Engineer: The target is a helix-turn-helix domain-containing protein from Bacillus, with this sequence: MRIALKKDSVLKEMELRGWSNYDLAKRMEVSPPTVYRVFNGDRQPGNSFIAQLLKAFNSQDFCKFFIFVDVLPKGNGEEVYHESIISSE

The starting nanobody is: EVQLVESGGGLVQPGGSLRLSCVGSGRIDSIDSMGWYRQAPGQEPEFLARIFSEGDTLYADSVKGRFTISRDLAKSTVYLQMDYLKPEDTAVYYCNAKWFFGDRQAWGQGTQVTVSS

All structures and outcomes here come from computation, not from experiment.

With each chain numbered sequentially, the binder's Phe52, in CDR2, rests against target Asp8, Leu11 and Lys12. I only have budget for mutants predicted to improve binding. Does F52W qualify?

Analyst: It doesn't; predicted binding drops sharply, and no reliable pose emerges. The larger indole ring may not fit here. The starting design remains the current lead.

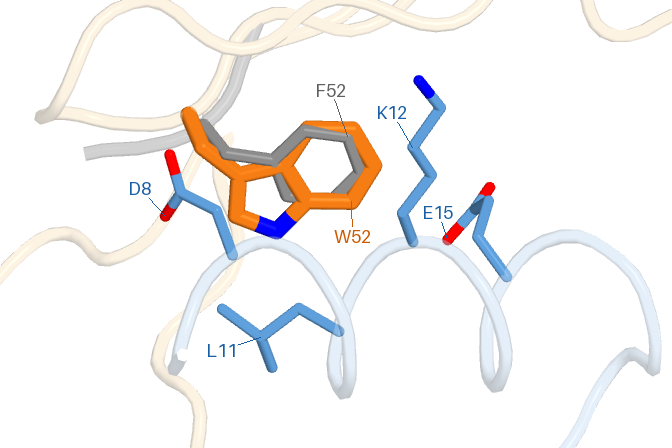
F52W is overlaid on the earlier pose, with the old side chain gray, the new one orange, and target Asp8, Leu11, Lys12 and Glu15 blue. In every panel, a dashed line is a polar contact in that particular model; the discussion ignores those that don't recur across predictions.

Engineer: Can F52I, at that same site, be regarded as beneficial for predicted engagement of the target?

Analyst: No, it is predicted to be highly detrimental, again with no dependable pose. Isoleucine is hydrophobic, but its branched shape probably cannot replace a flat ring.

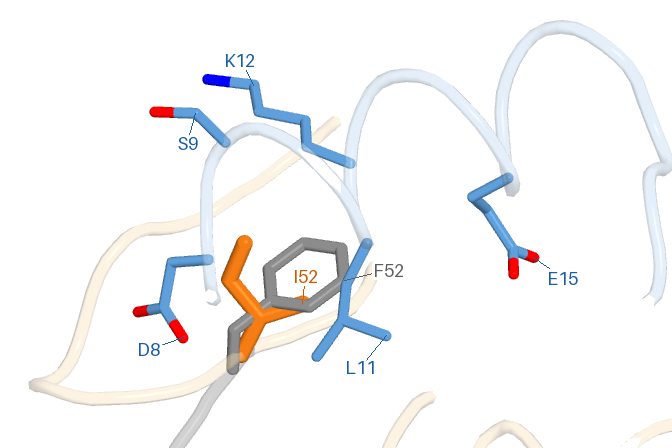
F52I is overlaid on the earlier pose near target Asp8, Leu11, Lys12 and Glu15.

Engineer: The binder's Phe100, in CDR3, contacts target Leu11, Met14, Asn21, Val35, Tyr36 and Phe39, and its backbone hydrogen-bonds to Asn21. Does the F100I mutant hold on more tightly in the model?

Analyst: Seemingly not; its predicted grip stays similar, so Phe100 stays. Isoleucine touches only target Leu11 and Asn21. The contacts don't explain why losing the rest costs so little.

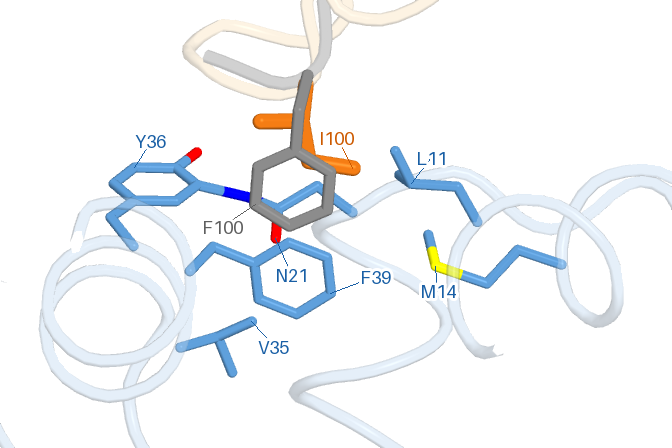
F100I is shown with target Leu11, Met14, Asn21, Val35, Tyr36 and Phe39.

Engineer: Ser53, in CDR2, hydrogen-bonds through its backbone to target Asp8. How does S53V compare with the current lead in predicted affinity?

Analyst: It outperforms it in the prediction and becomes the current lead. Valine keeps the backbone bond, while binder Asp32 gains contact with target Phe39 and binder Glu54 bonds to the backbone of target Asp8. The benefit may be indirect, through how the loops settle.

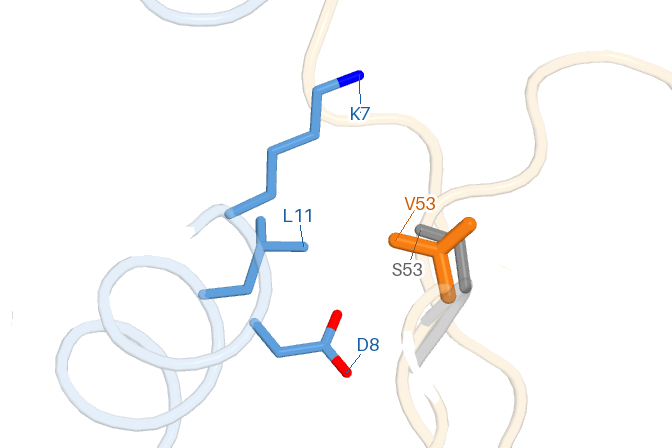
S53V is shown with target Lys7, Asp8 and Leu11.

Engineer: Asp103, in CDR3, lies against target Ser20 and Asn21 and hydrogen-bonds to the latter's backbone. Does D103W make the modelled association less stable?

Analyst: Yes, it is predicted to be far less stable, with no credible pose. Tryptophan probably crowds a spot suited to a small polar group. Asp103 stays.

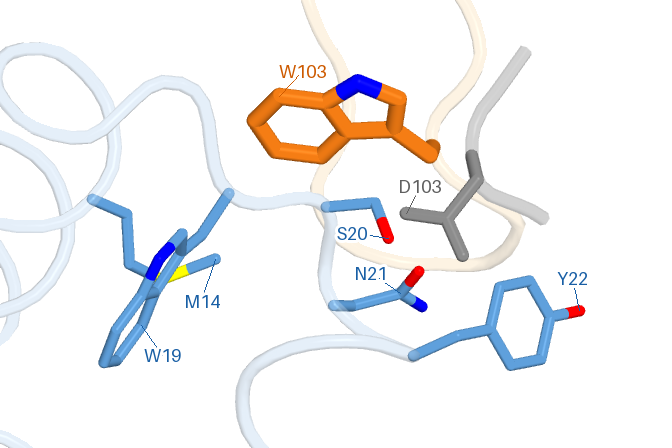
D103W is shown with target Ser20, Asn21 and Tyr22.

Engineer: Asp32, in CDR1, touches target Phe39. How would predicted binding shift if the binder took on D32T?

Analyst: It is expected to strengthen, and D32T joins S53V in the current lead. Threonine touches target Leu11 as well as Phe39. An uncharged side chain with a methyl group plausibly suits this hydrophobic patch better than a carboxylate.

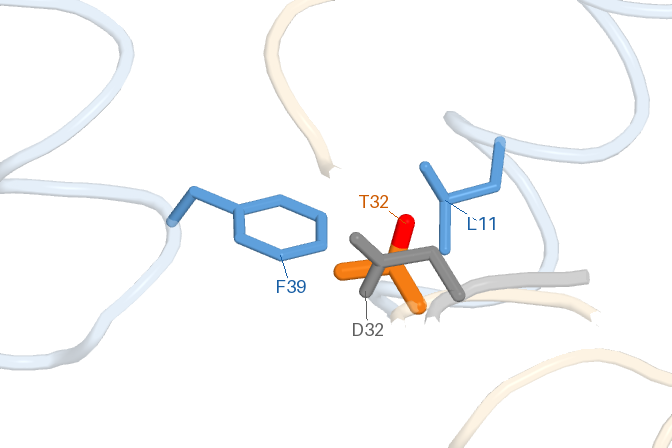
D32T is shown with target Leu11 and Phe39.

Engineer: Phe101, in CDR3, leans on target Tyr36. Does F101Q earn a place in my budget by raising predicted binding?

Analyst: It doesn't; predicted binding is flat, so Phe101 stays. The pose shifts, and glutamine both touches and hydrogen-bonds to target Tyr36, perhaps making up for the lost ring.

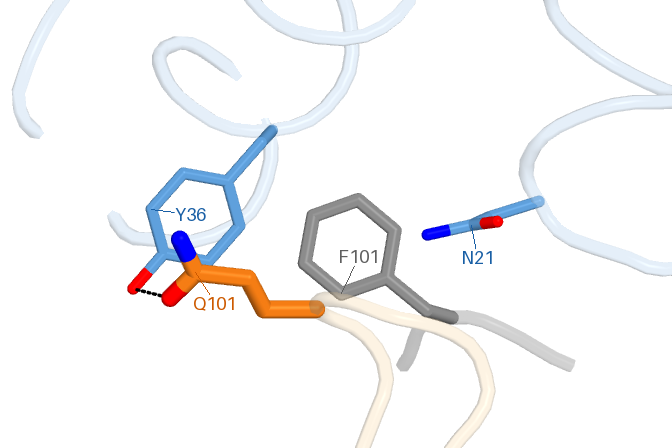
F101Q is shown with target Asn21 and Tyr36.

Engineer: Asp29, in CDR1, has no lasting target contact. Binder Val53 now sits against target Lys7 and Ser84, with its backbone bonded to Asp8. Can D29S with V53S be regarded as beneficial for modelled engagement?

Analyst: No, the pair is predicted to be detrimental and is dropped. Ser29 makes no steady contact. Ser53 adds a hydrogen bond to target Asp8 but loses valine's packing, and binder Glu54 loses its bond to the backbone of target Lys7. The earlier S53V gain suggests the reversal is responsible, though this mutant doesn't separate the mutations.

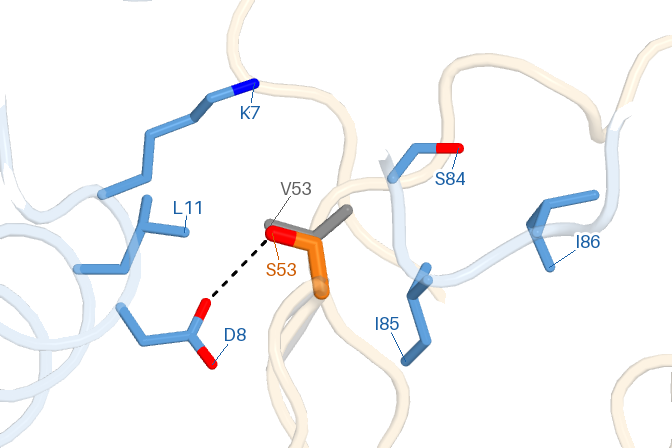
V53S is shown with target Lys7, Asp8, Leu11 and Ser84.

Engineer: Arg50, in CDR2, lies against target Glu15 and forms a salt bridge with it. Does a mutant combining R50D with V53H, at the valine just discussed, hold on more tightly in the model?

Analyst: Seemingly not; its predicted grip loosens greatly, and no reliable pose is found. Aspartate could repel target Glu15, and histidine could crowd its neighbours, but their effects can't be separated. Neither is kept.

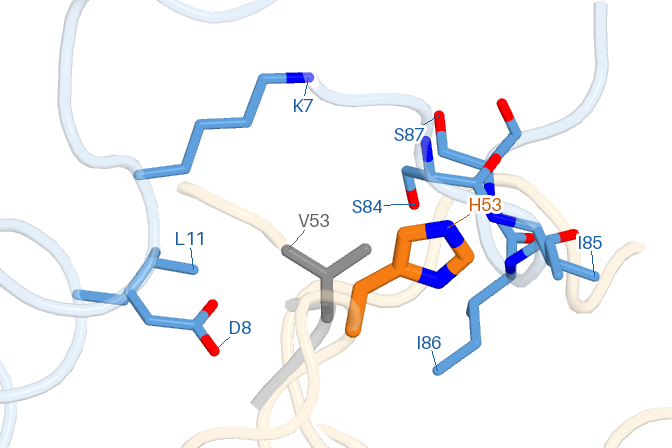
V53H is overlaid on the earlier pose near target Lys7, Asp8, Ser84 and Ile85.

Engineer: Ser30, in CDR1, makes no consistent target contact. How does S30T compare with the current lead in predicted affinity?

Analyst: It matches it closely in the prediction and isn't adopted. The pose moves, but threonine also finds no steady partner, which may be why little changes.

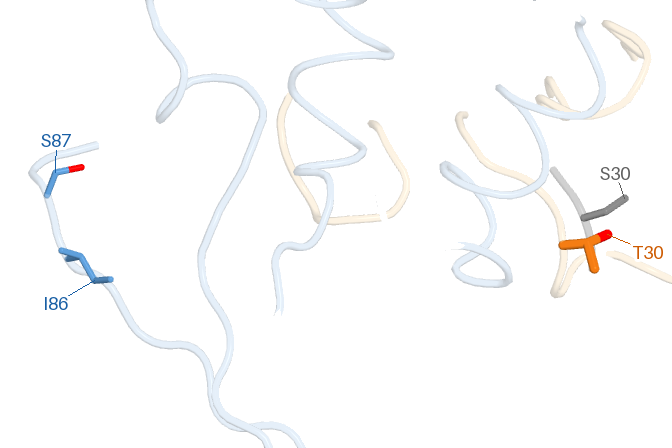
S30T is shown with target Ile86 and Ser87.

Engineer: Binder Phe52 still rests on target Asp8, Leu11 and Lys12. Does F52L make the computed association less stable?

Analyst: Yes, computed stability falls steeply, so Phe52 stays. Leucine touches the same residues, but the pose shifts. Binder Thr57 loses its backbone bond to target Lys12, and binder Leu58 leaves target Leu16. Binder Asp56 gains contact with target Lys12 but nears the like-charged Asp8. The ring seems to help position the whole loop.

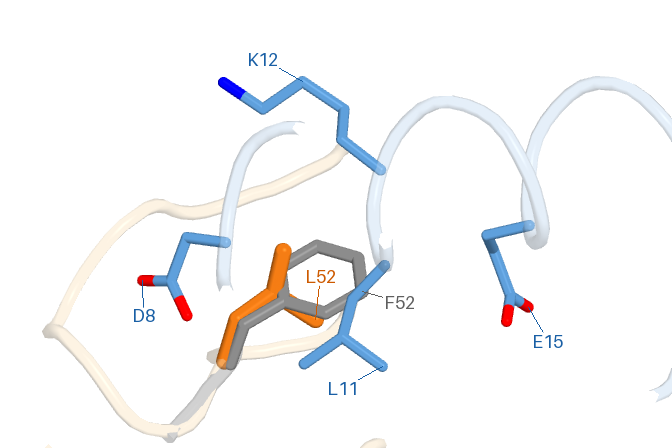
F52L is shown with target Asp8, Leu11, Lys12 and Glu15.

Engineer: Binder Asp29 has no regular partner on the target. How would predicted binding shift with D29L?

Analyst: It is not expected to shift, so the current lead stands. Leucine makes no lasting contact either, so its hydrophobic surface probably goes unused.

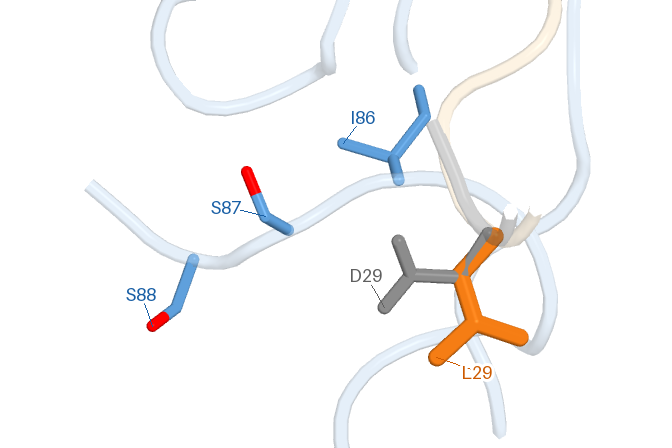
D29L is shown with target Ile86, Ser87 and Ser88.

Engineer: Lys98, in CDR3, forms a salt bridge with target Glu15. Does K98E qualify for my budget on predicted binding?

Analyst: It doesn't; predicted binding goes far down, with no trustworthy pose. Reversing the charge likely turns attraction to target Glu15 into repulsion. Lys98 stays.

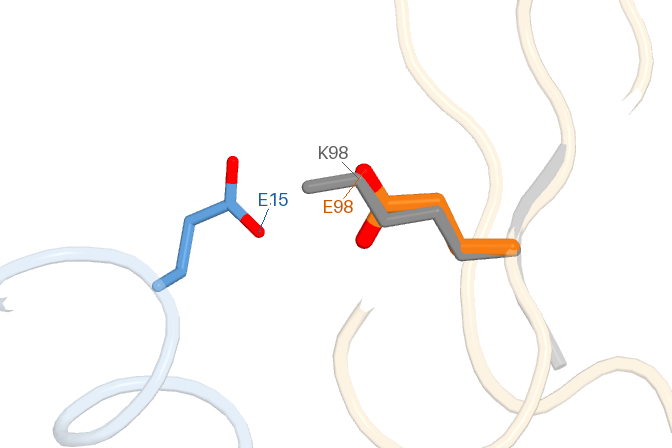
K98E is overlaid on the earlier pose beside target Glu15.

Engineer: Can F52Y, at the binder ring contacting target Asp8, Leu11 and Lys12, be regarded as beneficial for predicted engagement?

Analyst: No, it is predicted to be detrimental and isn't kept. Tyrosine retains those contacts in a shifted pose. Binder Asp56 gains packing against target Lys12, while binder Arg50 loses its packing against target Glu15. The loss is milder than with tryptophan, isoleucine or leucine, suggesting that the site favors a six-membered aromatic ring but accommodates the hydroxyl poorly.

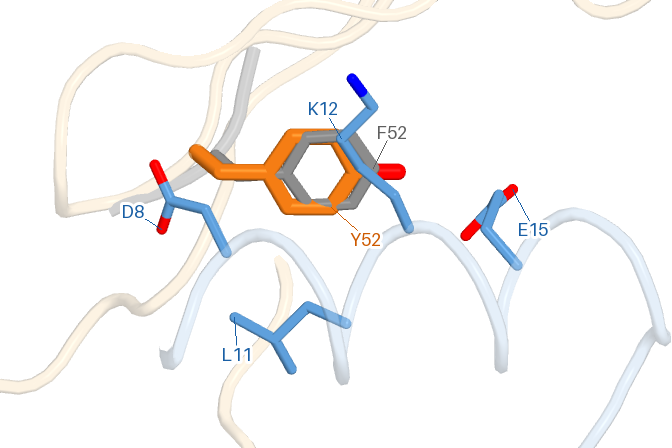
F52Y is shown with target Asp8, Leu11, Lys12 and Glu15.

Engineer: Binder Arg50 pairs with target Glu15, and binder Phe101 touches target Tyr36. Does the mutant with R50D and F101L hold on more tightly in the model?

Analyst: Seemingly not; its predicted grip is far looser, with no dependable pose, and both mutations are dropped. Both mutants containing R50D fare badly, which fits repulsion from target Glu15, although neither isolates it.

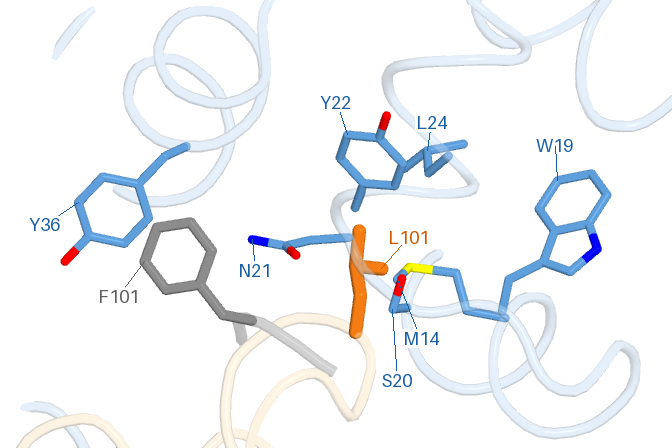
F101L is overlaid on the earlier pose near target Asn21, Tyr22 and Tyr36.

Engineer: Binder Ser30 lacks a steady contact, and Gly102, in CDR3, only grazes target Asn21. How does S30R with G102P compare with the current lead in predicted affinity?

Analyst: It outperforms it in the prediction, and both mutations enter the current lead. Arg30 hydrogen-bonds to target Tyr36 and His82 and lies against His82, while Pro102 has no steady contact. Arginine's reach may help, and proline may stiffen CDR3, but neither can be credited alone.

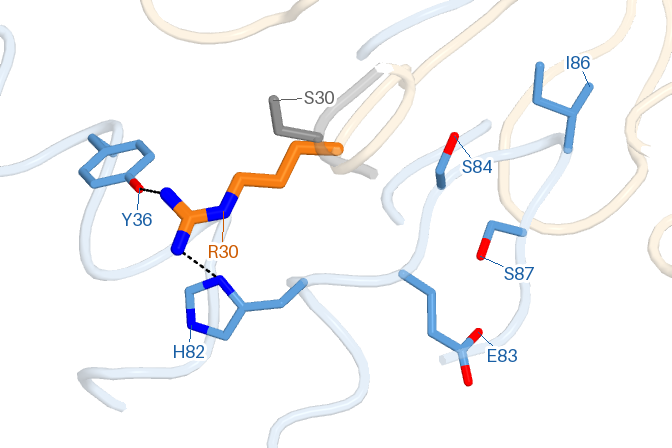
S30R is shown with target Tyr36, His82, Glu83 and Ser84.

Engineer: Binder Asp29 now just brushes target Ser84. Does D29Y make the modelled association less stable?

Analyst: No, predicted stability is about the same, and Asp29 stays. Tyrosine also only skims target Ser84, so this position appears peripheral.

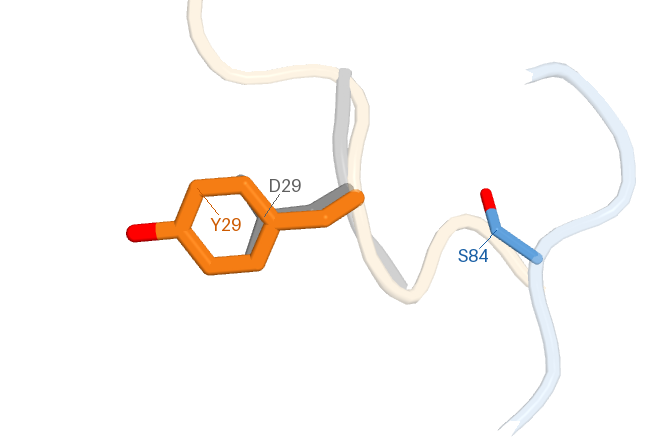
D29Y is shown with target Ser84.

Engineer: Thr57, in CDR2, bonds through its backbone to target Lys12. Binder Phe100 contacts target Leu11, Met14, Asn21, Val35 and Phe39, with a backbone bond to Asn21. How would predicted binding shift with T57Y and F100H?

Analyst: It is expected to weaken, so neither is kept. Both backbone bonds survive, but His100 packs only against target Met14. The pose shifts, and binder Phe101 moves onto target Asn21, Val35 and Phe39. Binder Arg30 and Ile31 lose their packing against target His82 and Ile85, respectively. Polar histidine may suit the hydrophobic patch less than phenylalanine or isoleucine, though T57Y could contribute.

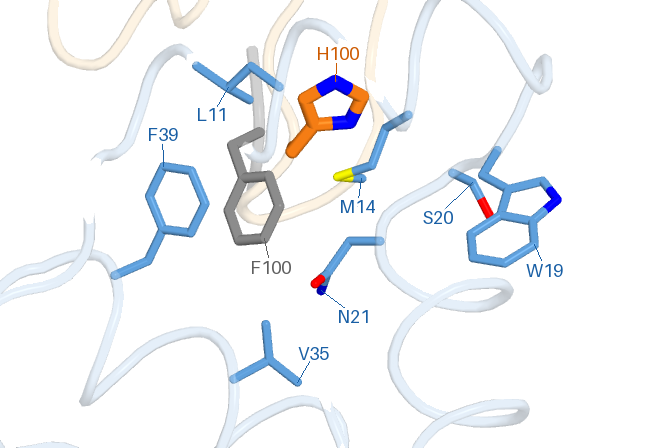
F100H is shown with target Leu11, Met14, Asn21, Val35 and Phe39.

Engineer: Which design comes out best overall?

Analyst: The one carrying S30R, D32T, S53V and G102P, which is predicted to bind far better than the start: EVQLVESGGGLVQPGGSLRLSCVGSGRIDRITSMGWYRQAPGQEPEFLARIFVEGDTLYADSVKGRFTISRDLAKSTVYLQMDYLKPEDTAVYYCNAKWFFPDRQAWGQGTQVTVSS

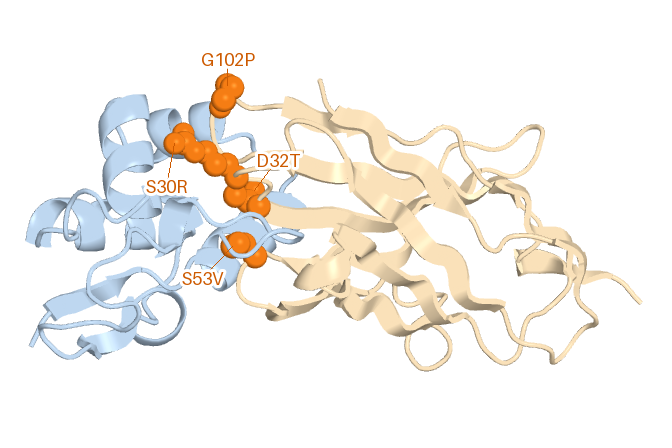
The whole final complex is shown with the target pale blue, the binder pale orange, and the side chains that differ from the start as orange spheres.

Engineer: What does this target want from a binder?

Analyst: The predictions favor phenylalanine at binder position 52, against the target helix bearing Asp8, Leu11, Lys12 and Glu15. Backbone hydrogen bonds from binder residues 53 to 57 and packing by Leu58 support it. They also favor positive charge facing target Glu15, from Lys98 and probably Arg50.

For the target's hydrophobic patch around Leu11 and Phe39, they favor threonine over aspartate at binder position 32 and a nonpolar side chain at 100, either phenylalanine or isoleucine. Valine is preferred to serine at 53, and Arg30 and Pro102 are favored as a pair. In the final model, binder Ile28, Ile31 and Met34 also meet the target's tail around Ile85 and Ile86, though no mutant tests them.

The predictions argue against replacing binder Phe52, even with tyrosine, against acidic residues facing target Glu15, and against bulky tryptophan at binder position 103. They show little to gain from leucine or tyrosine at 29, threonine at 30 or glutamine at 101.